# Reshaping an antibody interface with archaeal ribosomal protein eS6

The starting design was an antibody Fv whose loops lay across helices, a strand and adjoining loops of the archaeal small ribosomal subunit protein eS6. Nothing here was measured: all structures and binding effects were predicted.

Target sequence: MSANSRSRCNMAEFKTIISDPKSRKAFNHALSESDSSALIGRSIGDEIDGIFVNLPGYRLQITGGSDGSGVPMRPGLPGGRRQRMLLSHSTGFRPQRPGQRKRKMVRGQDLGPEVSQLNLKIIEYGPKPVEELLGAEG

Starting design: VH: QVQLVQSGAEVKKPGASVKVSCKAFGYTSTDYYIHWVRQAPGQGLEWVGWINMKNGNTNYAQKFQGRVTMTRDTSISTAYMELSRLRSDDTAVYYCARQPFGTARFDIWGQGTMVTVSS VL: DIQMTQSPSSVSASVGDRVTIACRASESVGLFLNWYQQRPGKAPQLLIYAAIILYSGVPSRFSGSGSGTDFTLTINSLQPEDFATYYCQQYDINSITFGGGTKLEIK

Modelled complex:
């Protein structure tokens, strides 16, 4: 079988949201299966080369993400699985009473195949402007 | 300075096996792949496969499936490639090359190991 | 597998010349194209990655261009140390192929 794994076989692609701190804009870019597979096993905080998001010469940092059901990844939580966690004052929970806690579904910091959205931040810039490479703000 | 140093030249008879080593110097992280690439005399470069130094997973070019085994020993930062049932057309220089995680390129290459297969 | 075709297979040139080397992929590889230089008896060395980005320490007389299927390596003002064989490489973690090489010889 002559397999071209870039965009082949109806495979799910990660949807990335790329934050540009310099311009304060965000951009969208869908990853191919091949590019997505190269990122499996990375974690929140890790750096990647921009080639994987069509930003040659850039470097980016993984800042977060969510799975297909909207469950967010949590920095500092090992692994890539969902779990319920008892939260007191954190993202997605505002206590109605002092000391109130509530269980919320979160996902570990490690990027697994079930992630559908990946949040990236530009940390080093390449030779061409982001808008030229990715188009207008999405 | 990161450096890959390979084991010395080998002369083998057809049907034998050879095991080539590739030791990394100058860093201790396991966040990289070691690729093996061979070059027959006077010929171009041919990819053999890779090993993930962090978890030991491998991926072999179809041509080498069933004859190649790649392993690693992270305690000494060393990757190995073993090629079995050698034939004369396996005569080549075998290179190891590093691909750091998060990149799509081979940034550091070993010096190469000549494997000669002759009767 | 994606086939990578380089042309020409060899070229003769003089110090100071401008040389271009072409690489064509049998199907689109986007920007996943690297260039390596190999001197006789030595391992390949990375020159250009992501089709256009100069690797650290590589002289600015080297440049890469192209995307998709057609790529070019350009050497401006050849130096004696540039006489070597040049390889393009498409990158996919599941399948890696090299071009056949272009030997650059001194005239």
């Amino acid at each position: 079988m002559s397999a071209n794994s870039r965009s082949r076989c109806n495979m799910a692609e990660f949807k990335t949201i790329i934050s540009d701190p310099k311009s304060r804009k965000a951009f969208n870019h869908a990853l191919s299966e091949s590019d997505s597979s190269a990122l499996i096993g990375r974690s929140i905080g890790d750096e990647i080369d921009g080639i994987f998001v069509n930003l040659p010469g850039y470097r980016l940092q993984i800042t977060g993400g969510s799975d297909g059901s909207g469950v967010p990844m949590r920095p500092g939580l090992p692994g890539g699985r969902r779990q319920r966690m008892l939260l007191s004052h954190s993202t997605g929970f505002r206590p109605q009473r002092p000391g109130q806690r509530k269980r919320k579904m979160v996902r570990g910091q490690d990027l697994g195949p079930e992630v559908s959205q990946l949040n990236l931040k530009i940390i080093e810039y390449g030779p061409k402007p982001v808008e030229e490479l990715l188009g207008a703000e999405g | 300075q990161v450096q890959l140093v390979q084991s010395g030249a080998e002369v083998k008879k057809p049907g034998a096996s050879v095991k080539v080593s590739c030791k990394a110097f100058g860093y201790t992280s396991t966040d990289y792949y070691i690729h093996w690439v061979r070059q027959a005399p006077g010929q171009g470069l041919e990819w053999v496969g890779w090993i993930n130094m962090k978890n030991g997973n491998t991926n072999y070019a179809q041509k080498f499936q069933g004859r190649v085994t790649m392993t690693r020993d992270t305690s000494i930062s060393t990757a190995y490639m073993e090629l079995s049932r050698l034939r004369s057309d396996d005569t080549a220089v075998y290179y190891c090359a590093r691909q750091p995680f998060g990149t799509a390129r081979f940034d550091i290459w070993g010096q190469g190991t000549m494997v000669t297969v002759s009767s | 597998d994606i086939q990578m075709t380089q042309s020409p297979s060899s070229v003769s040139a003089s110090v100071g010349d401008r040389v271009t080397i072409a690489c064509r992929a049998s199907e689109s590889v986007g920007l996943f194209l690297n260039w390596y230089q190999q001197r006789p008896g030595k391992a390949p060395q990375l020159l250009i990655y992501a089709a256009i980005i100069l690797y650290s320490g590589v002289p600015s007389r080297f440049s890469g261009s192209g995307s998709g299927t057609d790529f070019t390596l350009t050497i401006n003002s050849l130096q004696p140390e540039d006489f070597a064989t040049y390889y393009c490489q498409q990158y996919d973690i599941n399948s890696i192929t090299f071009g056949g090489g272009t030997k650059l010889e001194i005239k």

HC and LC denote the antibody's heavy and light chains, each numbered sequentially. HC D31 formed a salt bridge with target R42, against which HC F101 also rested. Further along CDR-H3, HC G102, T103 and R105 gathered around target D49, while HC A104 met target F52. LC L31, F32, A50, I52 and I53 covered a largely nonpolar patch that included target I51, F52 and P56, and LC D92 hydrogen-bonded to target S34.

Each mutant was built on and compared with the baseline, the best design up to that point.

## 1. HC D31→M

HC D31→M replaced the CDR-H1 aspartate paired with target R42. The mutant was predicted to bind far more loosely than the baseline and was discarded. It had no reliable pose, plausibly because neutral methionine could not preserve the salt bridge.

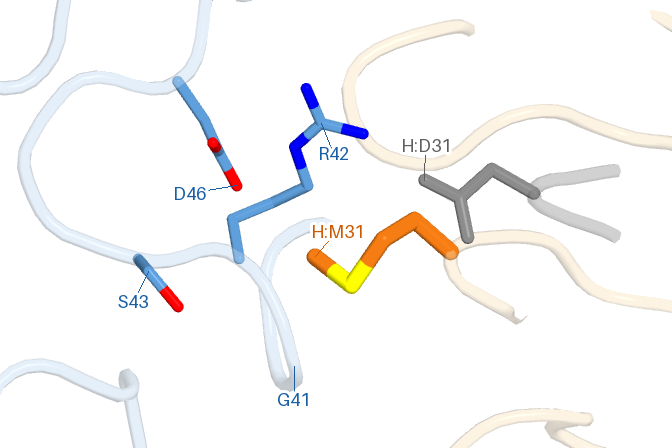
HC D31→M near target R42 and D46, with the old side chain gray, the new one orange and target residues blue. Here and below, any dashes link polar atoms that lie close in one sampled model; a bond that most other predictions lack is treated as absent in the text.

## 2. LC I53→E

LC I53→E altered a CDR-L2 residue lying against target P56, G57 and P127. Predicted binding fell steeply, so isoleucine stayed. No dependable placement emerged. Two prolines and a glycine probably offered a carboxylate little compensation for shedding its water.

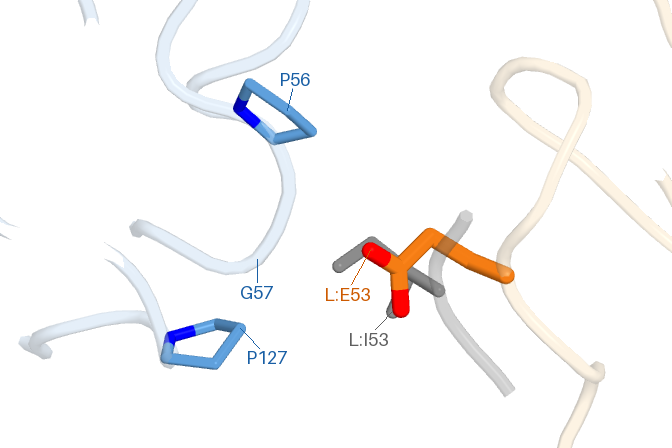
LC I53→E beside target P56, G57 and P127.

## 3. LC F32→H

LC F32→H exchanged the CDR-L1 ring that touched target D35, I51 and F52. Introducing it brought no appreciable shift in computed binding, and the baseline stood. Histidine still contacted target I51 and F52 and hydrogen-bonded to D35, a gain perhaps offset by its lower hydrophobicity.

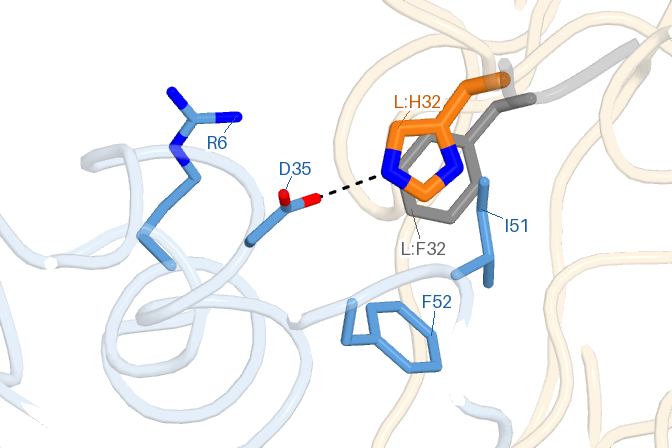
LC F32→H with target D35, I51 and F52.

## 4. HC G102→E

HC G102→E added a side chain where the CDR-H3 backbone hydrogen-bonded to the backbone of target D49. The baseline remained by far the better predicted binder. The mutant could not be placed with confidence. Glutamate may have been repelled by target E47 and D49, or disturbed a loop shape that required glycine.

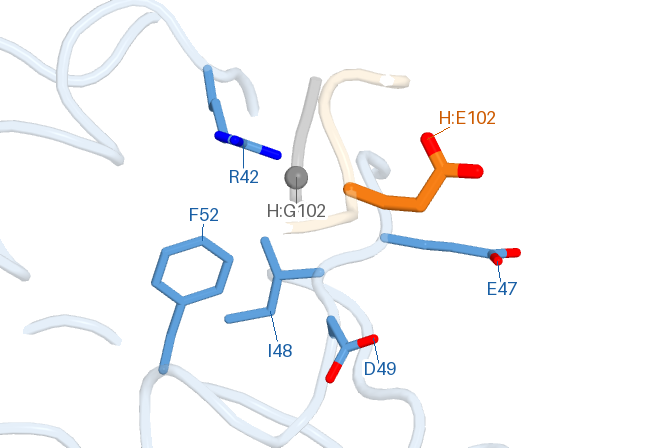
HC G102→E near target E47, I48 and D49.

## 5. LC Y91→F

LC Y91→F removed the hydroxyl from a CDR-L3 residue with no consistent target contact. The prediction was that binding would improve, and this mutant became the baseline. Phenylalanine made no consistent contact either, so the contacts did not explain the gain.

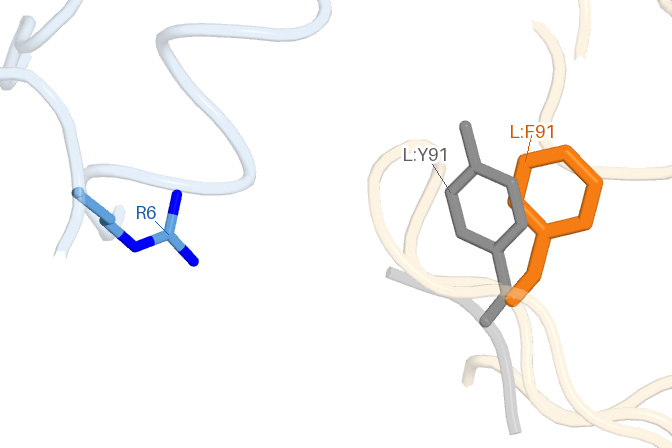
LC Y91→F with target R6.

## 6. LC A50→F

LC A50→F enlarged a CDR-L2 residue that sat against target I51. Modelled binding was sharply down on the baseline, and alanine was retained. No convincing pose was found, suggesting that a space suited to a methyl group could not hold a ring.

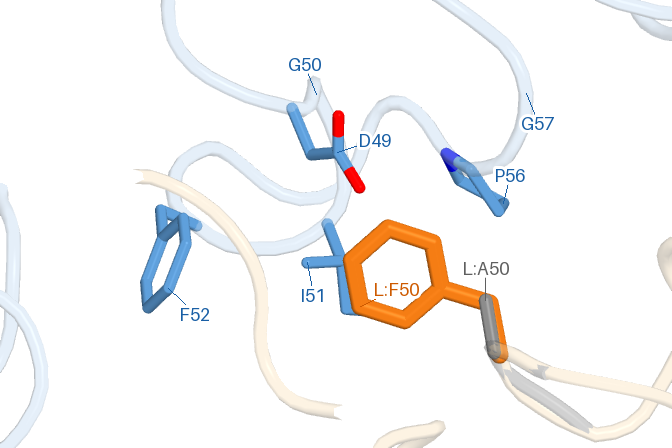
LC A50→F laid onto the earlier design's pose, with target I51, F52 and P56.

## 7. LC L31→I

LC L31→I swapped the leucine touching target I51 and P56 for its isomer. The mutant was expected to bind much more weakly than the baseline and was dropped. Its position on the target was uncertain. Isoleucine branches closer to the backbone, so shape probably mattered here beyond hydrophobicity alone.

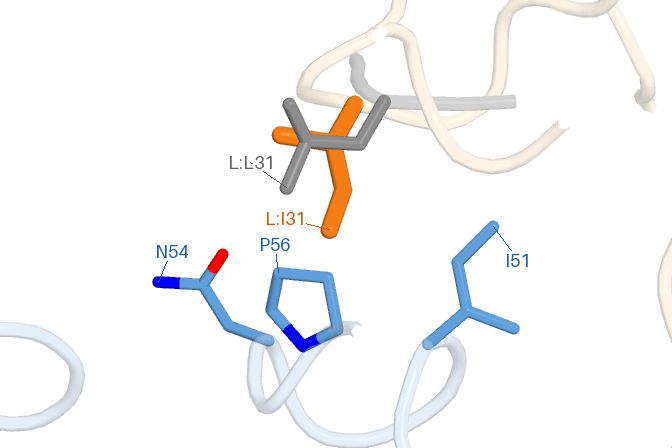
LC L31→I near target I51, N54 and P56.

## 8. LC F32→H

LC F32→H again changed the ring contacting target D35, I51 and F52, now with LC F91 present. Predicted binding stayed about level, and phenylalanine was kept. Histidine hydrogen-bonded to target D35 and lay against D35 and I51, but not F52. Nearby, LC A50 gained contact with target P56 while LC L31 lost target I51. These changes may have cancelled out.

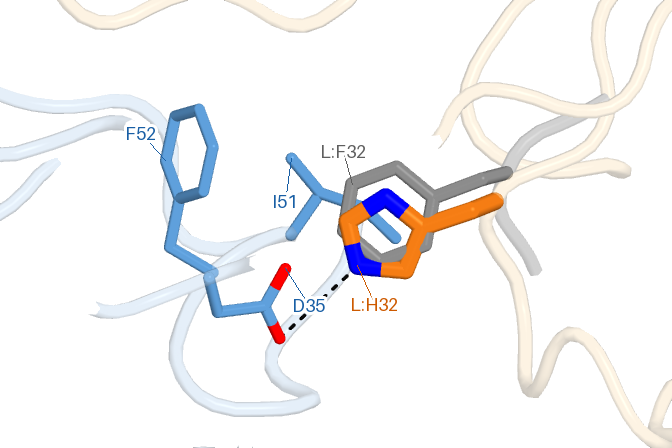
LC F32→H among target D35, I51 and F52.

## 9. LC F32→V

LC F32→V removed that same ring from its place against target D35, I51 and F52. The substitution produced a large decline in computed binding and was not kept. No trustworthy pose remained. Since histidine had been tolerated, the site seemed to need the reach and flat face of a ring.

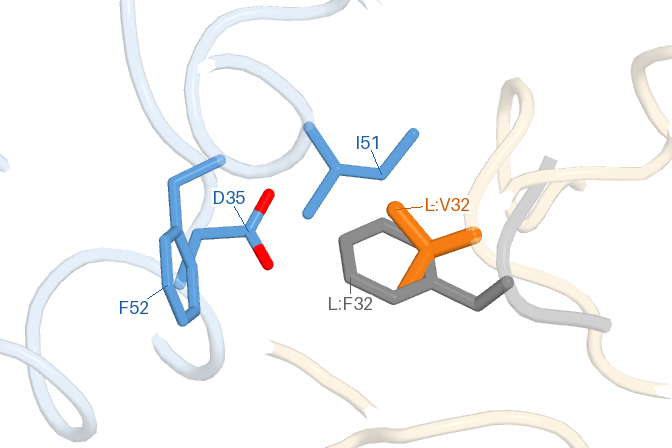
LC F32→V with target D35, I51 and F52.

## 10. HC T103→Y

HC T103→Y replaced a threonine resting on target D49. The baseline was predicted to outperform this mutant by a wide margin and was retained. The mutant lacked a settled pose, perhaps because tyrosine crowded the close approach of CDR-H3 to the target strand.

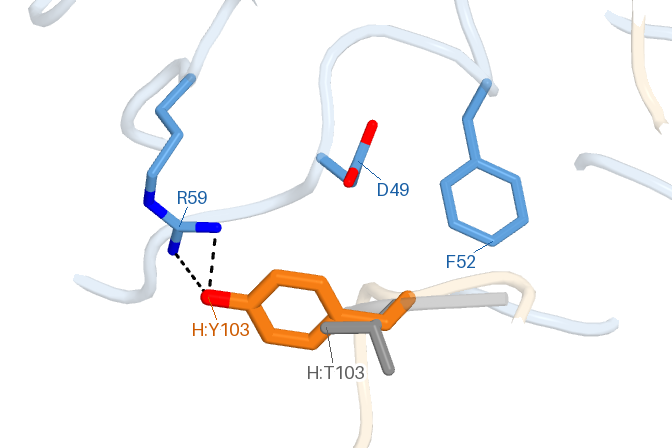
HC T103→Y near target D49, F52 and R59.

## 11. HC F101→Q

HC F101→Q put an amide in place of the ring lying against target R42. According to the prediction, binding would be severely compromised, so the baseline held. Glutamine still touched target R42, but a polar side chain may have been a poorer cover for the arginine's hydrocarbon stem.

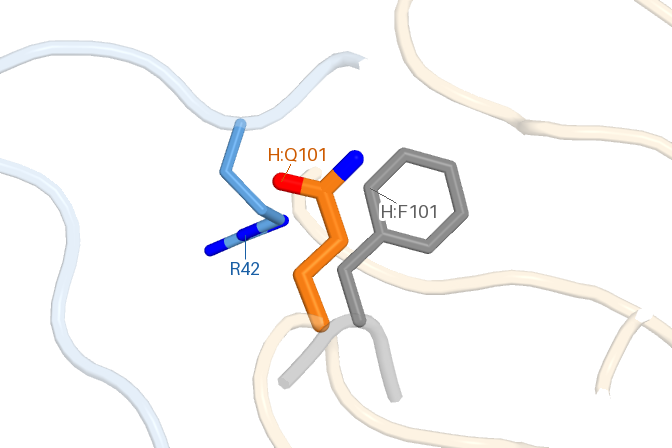
HC F101→Q beside target R42.

## 12. LC D92→R

LC D92→R reversed the charge of a CDR-L3 residue that only grazed target S34 in the baseline. Computed binding was far below the baseline's, and aspartate stayed. No reliable pose resulted. So faint a contact hardly explained the loss, although arginine's bulk or repulsion from nearby target R6 might have contributed.

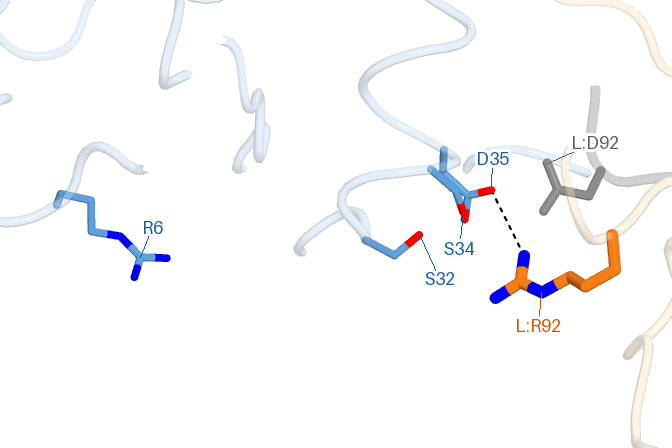
LC D92→R near target R6, S34 and D35.

## 13. HC A104→F

HC A104→F enlarged an alanine that lightly brushed target I51 and F52. The mutant was modelled as a far looser binder than the baseline and was set aside. It found no clear placement. Despite the hydrophobic neighbours, there was probably too little room for a ring.

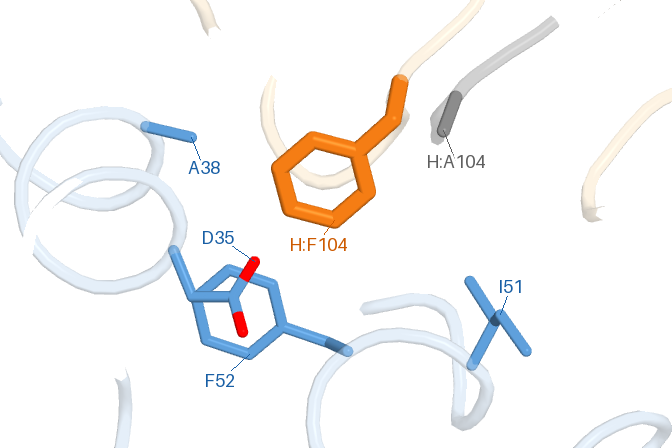
HC A104→F with target A38, I51 and F52.

## 14. LC G30→K

LC G30→K placed a positive charge at a CDR-L1 position that had no regular target contact. Predicted binding rose, and the substitution joined LC Y91→F in the baseline. Lysine formed a salt bridge with target D35, and LC I52 regained a contact with target P56 seen in the starting design. The added charge pair was the likeliest source of the gain.

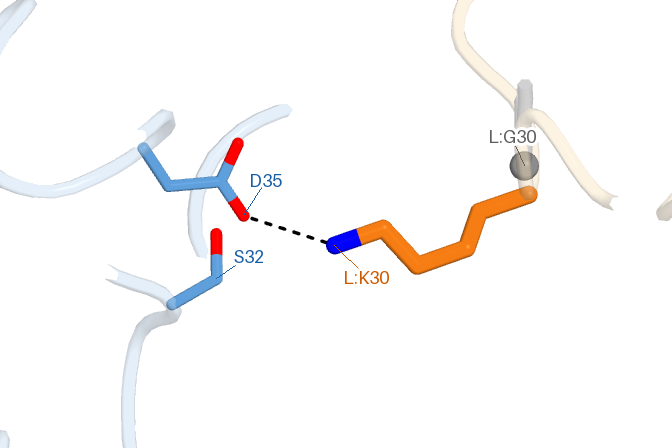
LC G30→K near target S32 and D35.

## 15. HC F101→L

HC F101→L exchanged the ring against target R42 for a smaller aliphatic group. Introducing it improved computed binding, and it was carried forward. Leucine kept the contact with target R42. Elsewhere, HC K54 gained a hydrogen bond to the backbone of target G41, and LC I93 settled against target S34 and A38. Taken with the glutamine result, this suggested that the site favored a nonpolar side chain, and that a smaller one let neighbouring loops approach.

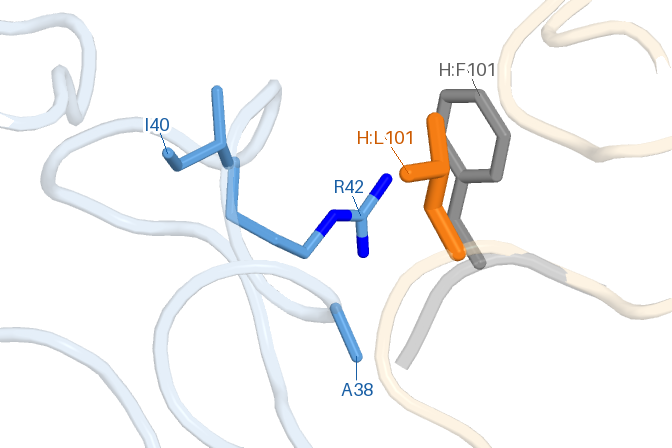
HC F101→L with target A38, I40 and R42.

## The resulting design and its lessons

The best design combined LC Y91→F/LC G30→K/HC F101→L. It was predicted to bind far better than the starting design, with a confidently modelled interface.

Final design: VH: QVQLVQSGAEVKKPGASVKVSCKAFGYTSTDYYIHWVRQAPGQGLEWVGWINMKNGNTNYAQKFQGRVTMTRDTSISTAYMELSRLRSDDTAVYYCARQPLGTARFDIWGQGTMVTVSS VL: DIQMTQSPSSVSASVGDRVTIACRASESVKLFLNWYQQRPGKAPQLLIYAAIILYSGVPSRFSGSGSGTDFTLTINSLQPEDFATYYCQQFDINSITFGGGTKLEIK

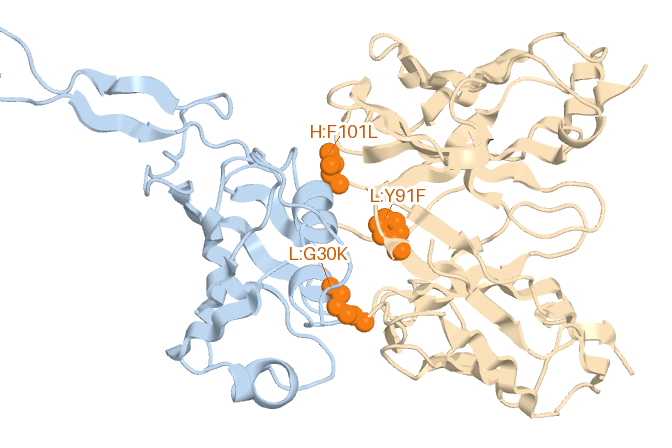
The whole final complex, with the target pale blue, the binder pale orange and side chains that differ from the start as orange spheres.

On the heavy chain, the predictions favored meeting target R42 with both an acid, HC D31, and a nonpolar side chain at HC 101, where leucine surpassed phenylalanine. They favored the compact HC G102, T103 and A104 near target D49 and F52. HC R105 also paired with target D49, although it was never varied.

On the light chain, they favored a closely fitted cover for target I51, F52 and P56: leucine at LC 31, a ring at LC 32, alanine at LC 50 and a hydrophobic residue at LC 53. Around this patch, they preferred lysine at LC 30 to pair with target D35, aspartate over arginine at LC 92 and, for unclear reasons, phenylalanine over tyrosine at LC 91.

The changes to avoid, by these predictions, were breaking the salt bridge to target R42, enlarging small interface residues, putting glutamate or glutamine in place of nonpolar contacts, and assuming that one hydrophobic shape could always stand in for another.